The target is a Gp49 family protein from Holdemania.

Target sequence: MKYIHIEIVEAEPTIANHSTEKIKEGEEGMLVTCKSGYKHFVPKKVFDRRYLPIIPNPKLTKSDVSVSQDMVDRFISDVDPTTLRGKTTLVRCRLVNSFEINETSTCVDKGNYDQSIGCSVCMERIGNKIWDYLGFLLATAVHGFERPMMSPEVSEIEE

Starting minibinder sequence: GYEELYAKYMRVKNKAKRLLVKAGALFFAKAPYEDTNQAFKDFIEVNSEARKLRKRVEAEEARMQ

This is the structural model for those sequences.
């Protein structure tokens, strides 16, 4: 049986100050603190491949868990803009988790077509979708999968 | 060799990513259209080079098994 679990961790830069069988003195890494309070060292290269930083929106002073444009930008792994039939820009975007988002923008008149304009329109739409996906991911990481129960809104249906 | 090709690919890929971030920043700041359009043109050009290098890297990796 397969299950999923998603959580937010705390991490701080550190340098191994002692050698062990698996860690060399002076090795750069992160001291990761799990939700349980368990702490362990993760080498920097491994950490950078497996963790996404939560970089709060500076305009949201009351929350340290929020989506920012920097997070959206970091989630993009590949962008492939293509022109179709001289007037349509197709942008295929691959995310760091291998998920794909495809958007198109079509110019009304071929004489006014500009791939850079089409790309900017497509990237705005892609960015908005990534923003929504990251919001969903963070909500899941904060709340987990609460066991099913009656919805307060359904139970309090107003007349 | 392969190591040199991969290093070049990574440099060009990272440059393309910086250009995309710059273009997005100009777009959201509502910079003049000429500046924003040029930023996306720069991204498209460098990104095209990065994608060509990626294909070469992938081809060489396939030969190495």
């Amino acid at each position: 049986m397969k299950y999923i679990h998603i959580e937010i961790v705390e991490a701080e830069p550190t340098i191994a100050n002692h050698s062990t069988e698996k860690i060399k003195e002076g090795e750069e890494g992160m001291l990761v603190t799990c939700k349980s309070g368990y702490k362990h060292f993760v080498p920097k290269k491994v950490f950078d491949r497996r963790y996404l930083p939560i970089i709060p929106n500076p305009k949201l002073t009351k929350s340290d868990v929020s989506v920012s444009q920097d997070m959206v930008d970091r989630f993009i792994s590949d962008v492939d803009p293509t022109t179709l039939r001289g007037k349509t820009t197709l942008v295929r975007c691959r995310l760091v988790n291998s998920f794909e988002i495809n958007e198109t923008s079509t110019c009304v008149d071929k004489g006014n077509y500009d791939q850079s304009i089409g790309c900017s329109v497509c990237m705005e739409r892609i960015g908005n979708k990534i923003w929504d996906y990251l919001g969903f991911l963070l909500a899941t990481a904060v709340h987990g999968f609460e066991r099913p129960m009656m919805s307060p809104e359904v139970s309090e249906i107003e007349e | 060799g392969y190591e040199e090709l991969y290093a070049k690919y990574m440099r060009v890929k990272n440059k393309a990513k910086r250009l995309l971030v710059k273009a997005g920043a100009l777009f959201f700041a509502k910079a003049p259209y000429e500046d924003t359009n040029q930023a996306f043109k720069d991204f498209i050009e460098v990104n095209s080079e990065a994608r060509k290098l990626r294909k070469r890297v992938e081809a060489e990796e396939a030969r190495m098994q």

However plausible they seem, all the structures and binding effects described here are computed, and none is measured.

Problem: The first candidate has Arg51→Ile, in the binder's second helix. What does trading a charge for a branched hydrocarbon do?

Solution: Predicted binding is far stronger, and this candidate becomes the current lead. The starting design has no reliable placement on the target, whereas now Ile51 rests against target Asp80. Arginine might seem the natural partner for an aspartate, but this spot appears to prefer a compact side chain that packs well.

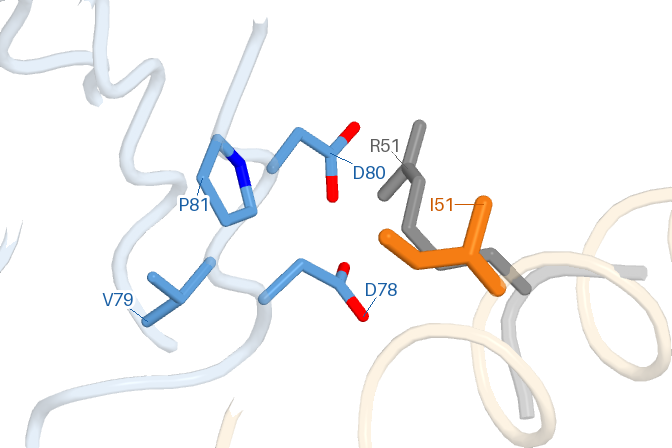
Arg51→Ile beside target Asp78, Val79, Asp80 and Pro81, with the old side chain in gray, the new one in orange and the target's residues in blue. Dashes in these pictures mark polar contacts in a single prediction; only those that persist from model to model count as bonds in the text.

Problem: What follows from Phe28→Lys in the first helix together with Asn37→Ile in the second?

Solution: Computed binding goes up, and both edits are kept. Phe28 lies against target Glu124, while Lys28 instead hydrogen-bonds to target Gln69. Asn37 hydrogen-bonds to target Asp114 and Ser116, and Ile37 exchanges those bonds for packing against Ser116 and Ile117. Each new residue has a chemically suitable partner, but either edit could account for the gain.

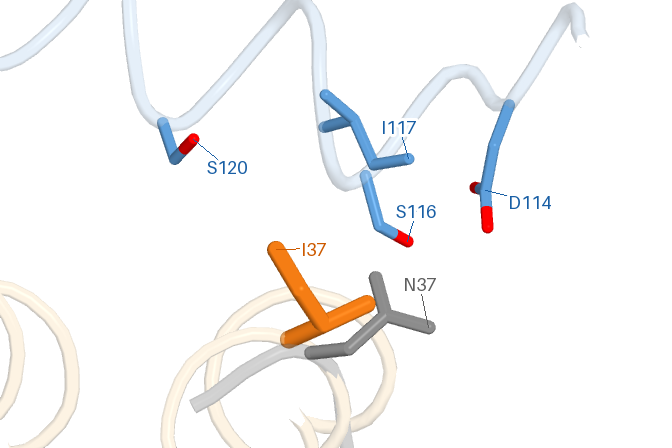
Asn37→Ile with target Asp114, Ser116, Ile117 and Ser120.

Problem: How does the second helix respond to Phe40→Asn and Phe43→Ile?

Solution: The pair is predicted to destabilize the complex greatly, so the current lead stays. Phe40 covers Ser116, Cys119, Ser120 and Met123 on a target helix, and Phe43 bridges target Cys119 and Val79. Asn40 makes hydrogen bonds around Cys119 and Ser120 but loses Met123, and Ile43 reaches only Cys119. The binder also shifts, breaking the bonds from its Lys13 and Lys17 to the backbone of target Ser77 and Asp73. The new contacts seem a poor substitute for broad aromatic packing.

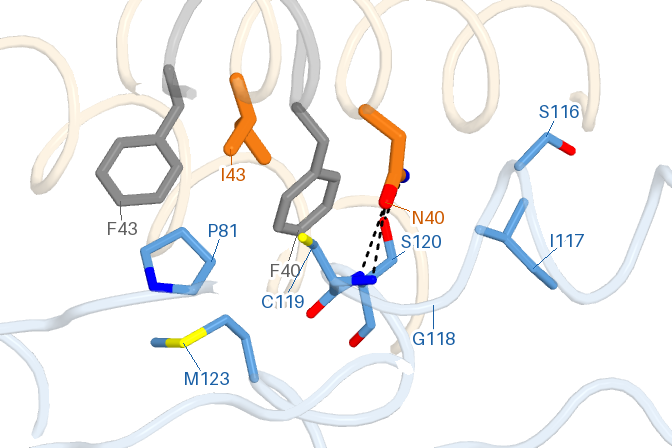
Phe40→Asn and Phe43→Ile among target residues including Pro81, Ser116, Cys119, Ser120 and Met123.

Problem: Suppose the replacements are all nonpolar, as in Phe40→Ile with Ile44→Val. What then?

Solution: Predicted binding is much weaker, and neither edit is retained. In the current lead, Ile44 sits a helical turn from Phe40 and touches target Gln115, Ser116 and Cys119. With both side chains made smaller, the binder cannot be placed with confidence. Size and shape probably matter on this patch as well as hydrophobicity.

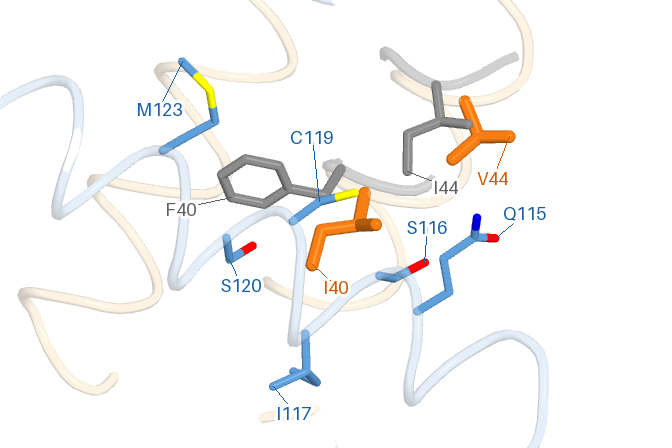
Phe40→Ile and Ile44→Val near target Gln115, Ser116, Cys119, Ser120 and Met123.

Problem: In the first helix, what is the effect of Lys13→Arg and Lys17→His?

Solution: Computed binding is about the same, and the current lead is kept. Arg13 preserves the lysine's hydrogen bond to the backbone of target Ser77 and adds one to Ile76, but lacks its salt bridge to Asp78. His17 keeps the bond to the backbone of target Asp73 and leans on that residue, while giving up the bond to Ile76. Binder Leu20 gains contact with Ile76. These gains and losses may simply cancel.

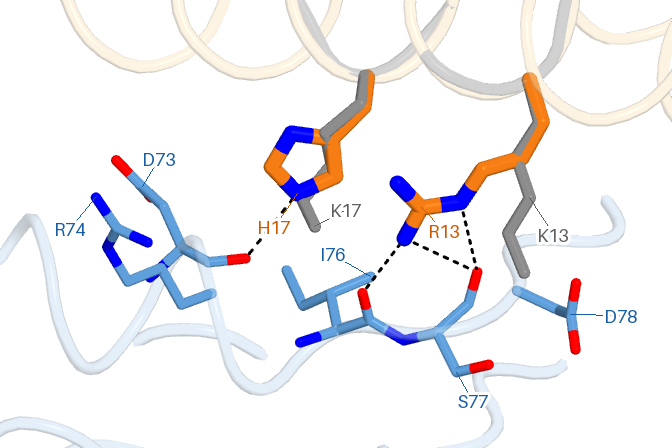
Lys13→Arg and Lys17→His with target Asp73, Arg74, Ile76, Ser77 and Asp78.

Problem: Phe43→Tyr adds a single hydroxyl group to the binder. How does this candidate fare?

Solution: The edit is predicted to be severely damaging and is set aside. No dependable complex emerges, and this time one edit is responsible. Phe43 lies against target Val79 and Cys119, a largely nonpolar setting that probably offers a hydroxyl too little room or no good hydrogen-bond partner.

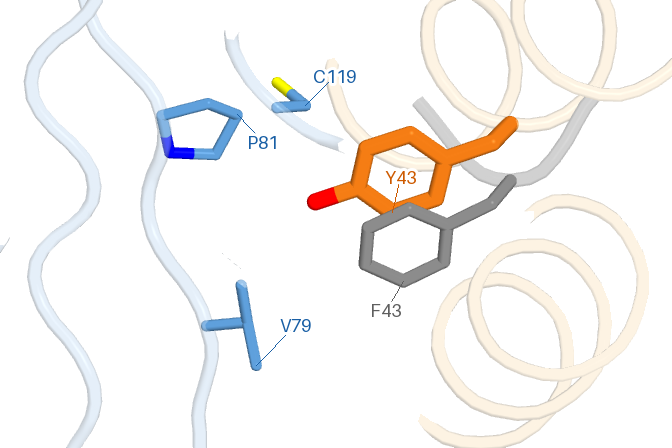
Phe43→Tyr beside target Val79, Pro81 and Cys119.

Problem: What about one edit in each helix, Phe27→Tyr and Phe43→Leu?

Solution: Computed binding goes down sharply, leaving the current lead in place. Phe27 ordinarily contacts target Ser120 and Glu124, but this candidate's position is too uncertain to show what Tyr27 does. Leucine may fail to fill the space between target Val79 and Cys119, although the two edits cannot be separated.

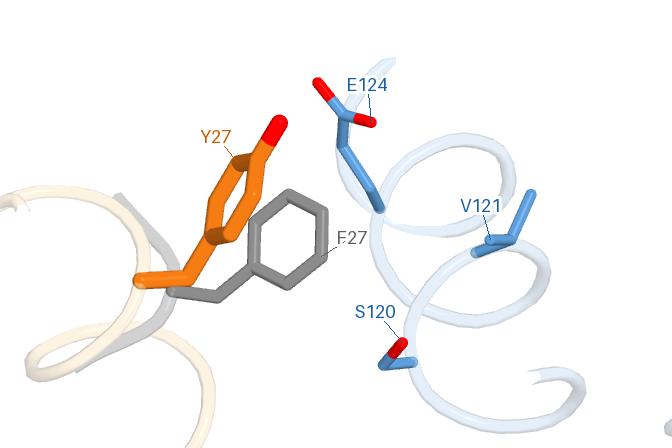
Phe27→Tyr, overlaid on the current lead's pose, with target Ser120, Val121 and Glu124.

Problem: Lys17→His returns, now paired with Phe27→Gln. Which way does the prediction go?

Solution: Predicted binding is stronger, and this candidate takes over as the current lead. Gln27 stays against target Glu124 and replaces the ring's packing on Ser120 with a hydrogen bond to its backbone. His17 again bonds to and rests on target Asp73. Elsewhere, binder Leu20 and Lys28 gain packing on target Ile76 and Gln69 respectively, while binder Ile37 leaves Ser116. An amide plausibly suits the polar surface around Ser120 and Glu124, but the gain belongs to the pair.

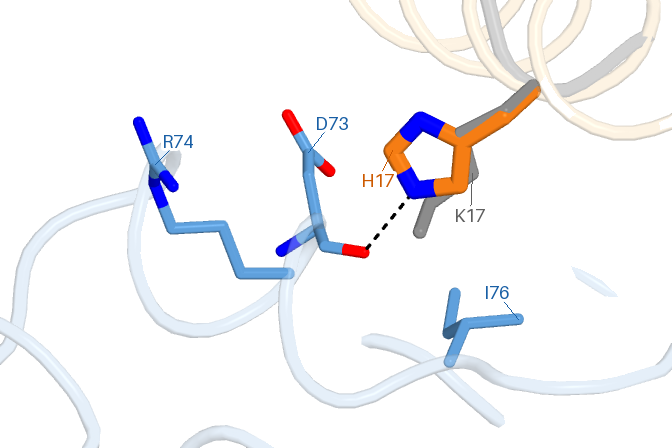
Lys17→His with target Asp73, Arg74 and Ile76.

Problem: What happens with Lys13→Tyr and Ile51→Lys, which move a positive charge from the first helix to the second?

Solution: These edits are predicted to destabilize the complex and are dropped. Tyr13 holds the backbone of target Ser77 but cannot form the salt bridge to Asp78. Lys51 makes its own bridge to Asp78 and still touches Asp80, yet binder Arg54 loses its packing on Asp78 and its bridge to Asp80. One reading, consistent with the starting Arg51, is that a positive residue here competes with Arg54.

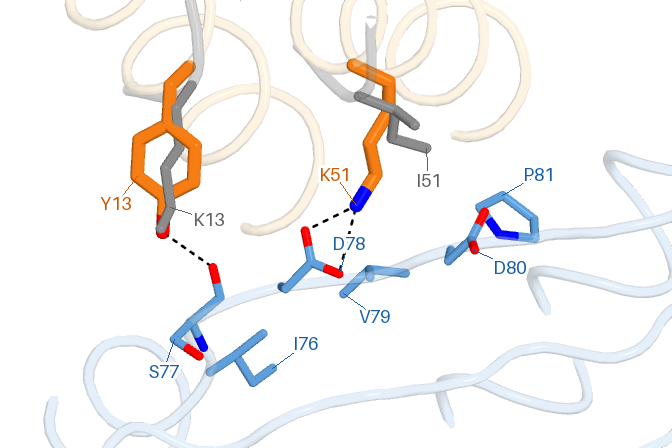
Lys13→Tyr and Ile51→Lys along the target stretch from Ile76 to Pro81.

Problem: How does Gly1→Ser, at the binder's amino terminus, affect the complex?

Solution: Predicted binding is essentially unchanged, and Gly1 stays. Neither residue makes a lasting contact with the target from this loop, so the added side chain presumably has nothing to act on.

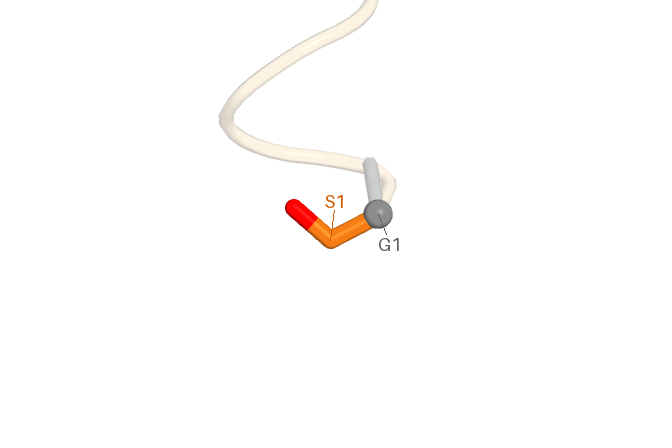
Gly1→Ser, with no target residue near enough to be drawn.

Problem: Tyr9→Asp and Arg54→Gly make the binder more negative. What is the result?

Solution: Computed binding goes down steeply, so the current lead stands. Tyr9 only grazes target Asp78, but Arg54 lies against it and forms salt bridges to both Asp78 and Asp80. Neither replacement keeps a steady contact, and binder Lys13 also loses its hold on target Ser77 and Asp78. Losing the arginine is a likely cause, though Asp9 may be repelled by this acidic strand and glycine may loosen the binder's helix.

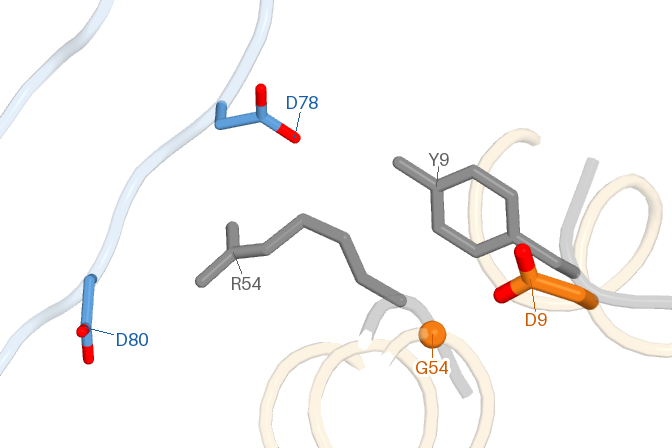
Tyr9→Asp and Arg54→Gly with target Asp78 and Asp80.

Problem: What does Phe40→Glu do on its own?

Solution: Predicted binding is weaker, and Phe40 is retained. Where the ring spans target Ser116, Cys119, Ser120 and Met123, Glu40 reaches only Ser120. Binder Gln27 switches to new hydrogen bonds with Ser120 and Glu124, and binder Tyr33 comes away from target Ile117. This single edit supports what the asparagine and isoleucine candidates suggest: the site seems to favor a broad nonpolar ring.

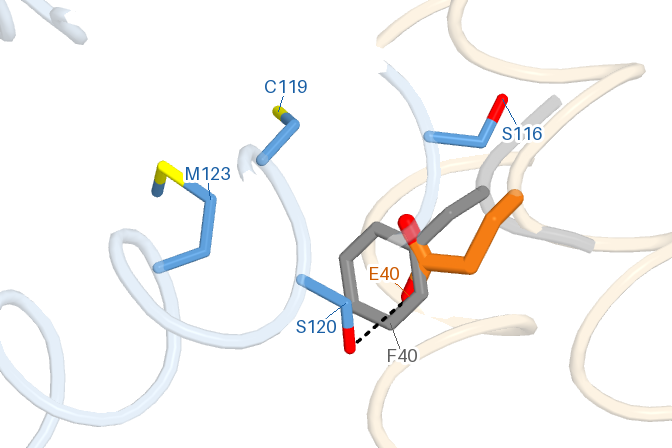
Phe40→Glu facing target Ser116, Cys119, Ser120 and Met123.

Problem: With His17 already present, how does Lys13→Arg compare with the current lead?

Solution: It is predicted to be tolerated, with no clear advantage, so Lys13 remains. Arg13 bonds to the backbone of target Ile76 and Ser77, whereas lysine bonds to Ser77 and pairs with Asp78. That salt bridge therefore looks replaceable, at least when another backbone bond forms and the charge is kept.

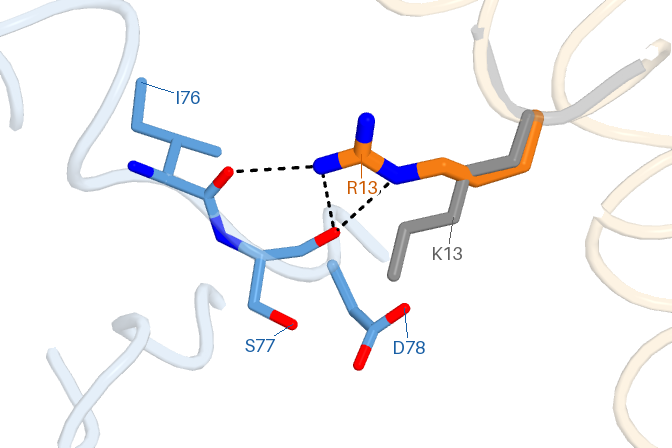
Lys13→Arg beside target Ile76, Ser77 and Asp78.

Problem: What should we expect from Lys41→Arg and Phe43→Asp, both in the second helix?

Solution: The combination is predicted to be highly damaging and is not carried forward. No trustworthy bound arrangement is found. Lys41 only brushes target Ser116, and arginine is a conservative replacement, so suspicion falls on the carboxylate introduced where Phe43 meets target Val79 and Cys119. The pairing prevents proof, but every candidate so far that replaces Phe43 does far worse.

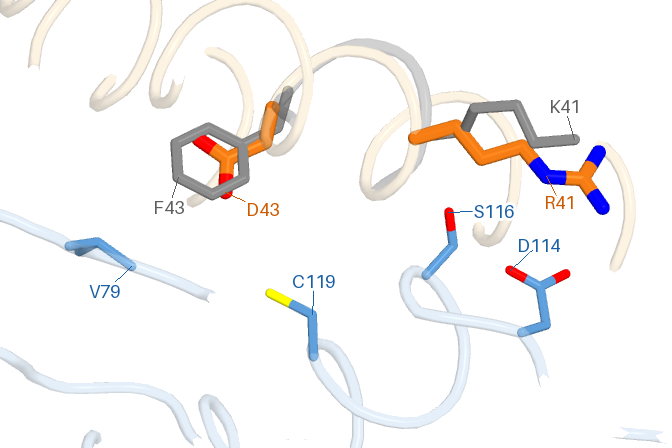
Lys41→Arg and Phe43→Asp, overlaid on the current lead's pose, with target Val79, Asp114, Ser116 and Cys119.

Problem: His17→Arg and Leu20→Phe put larger side chains on the first helix. How are they received?

Solution: Computed binding goes down, and the current lead is unchanged. Arg17 keeps the hydrogen bond to the backbone of target Asp73 but lacks the histidine's packing. Leu20 touches target Ile76 and Met123, while Phe20 touches Ile76 and Asp73. Binder Phe43 also loses target Cys119. The added bulk may disturb the fit against the target helix bearing Cys119 and Met123, though either edit could be responsible.

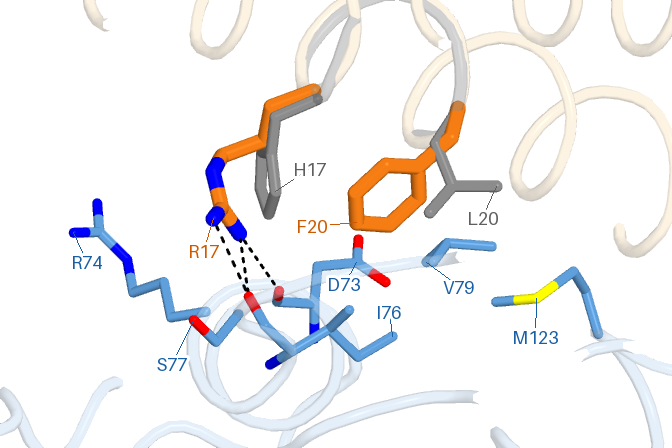
His17→Arg and Leu20→Phe among target residues including Asp73, Ile76, Val79 and Met123.

Problem: What is the net effect of Gly24→Met in the first helix and Tyr33→Lys in the second?

Solution: Predicted binding holds about level, and the edits are not adopted. Gly24 has no steady contact, while Met24 reaches the nonpolar target residues Ile76 and Met123. Lys33 gives up the tyrosine's contact with target Ile117. Meanwhile, binder Ile37 regains target Ser116 and binder Phe43 loses target Cys119. Packing gained in one place may be offset in another.

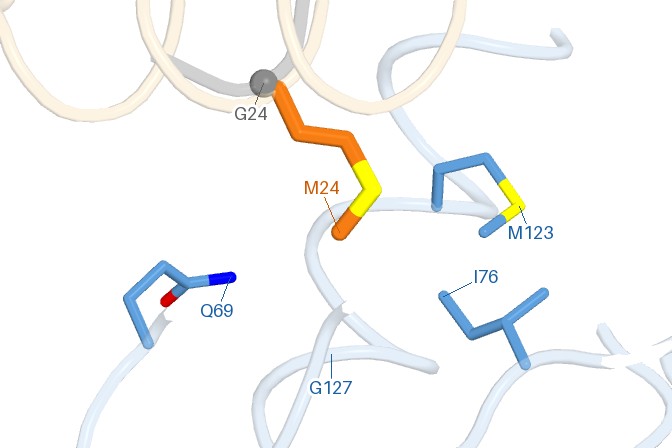
Gly24→Met with target Gln69, Ile76, Met123 and Gly127.

The best design of the series is the eighth candidate, which carries Lys17→His, Phe27→Gln, Phe28→Lys, Asn37→Ile and Arg51→Ile. Its predicted binding is far stronger than that of the starting design, and its interface is modelled with confidence.

Final sequence: GYEELYAKYMRVKNKAHRLLVKAGALQKAKAPYEDTIQAFKDFIEVNSEAIKLRKRVEAEEARMQ

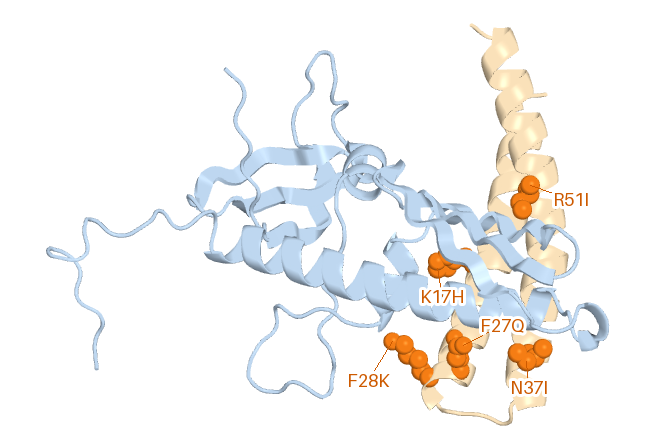
The whole final complex, with the target in pale blue, the binder in pale orange and the side chains that differ from the start as orange spheres.

Against this target, the predictions favor a nonpolar center built on two binder phenylalanines: Phe40 across target Ser116, Cys119, Ser120 and Met123, and Phe43 between target Val79 and Cys119. Binder Leu20, Tyr33, Ile37 and Ile44 extend that packing. At the target's acidic strand, they favor a compact hydrophobic residue at binder position 51, with Arg54 supplying the charge for target Asp78 and Asp80.

Along the binder's first helix, the favored design adds hydrogen-bond donors: lysine or arginine at 13 for the backbone of target Ser77, histidine at 17 for that of Asp73, glutamine at 27 for that of Ser120, and lysine at 28 for target Gln69. The last three rest on paired edits, so their separate contributions are uncertain.

The predictions argue most directly against replacing Phe40 or Phe43, where even tyrosine at 43 is costly, and against a positive charge at binder position 51. With less certainty, they also discourage removing Arg54 while adding an acid at position 9, and enlarging positions 17 and 20 together.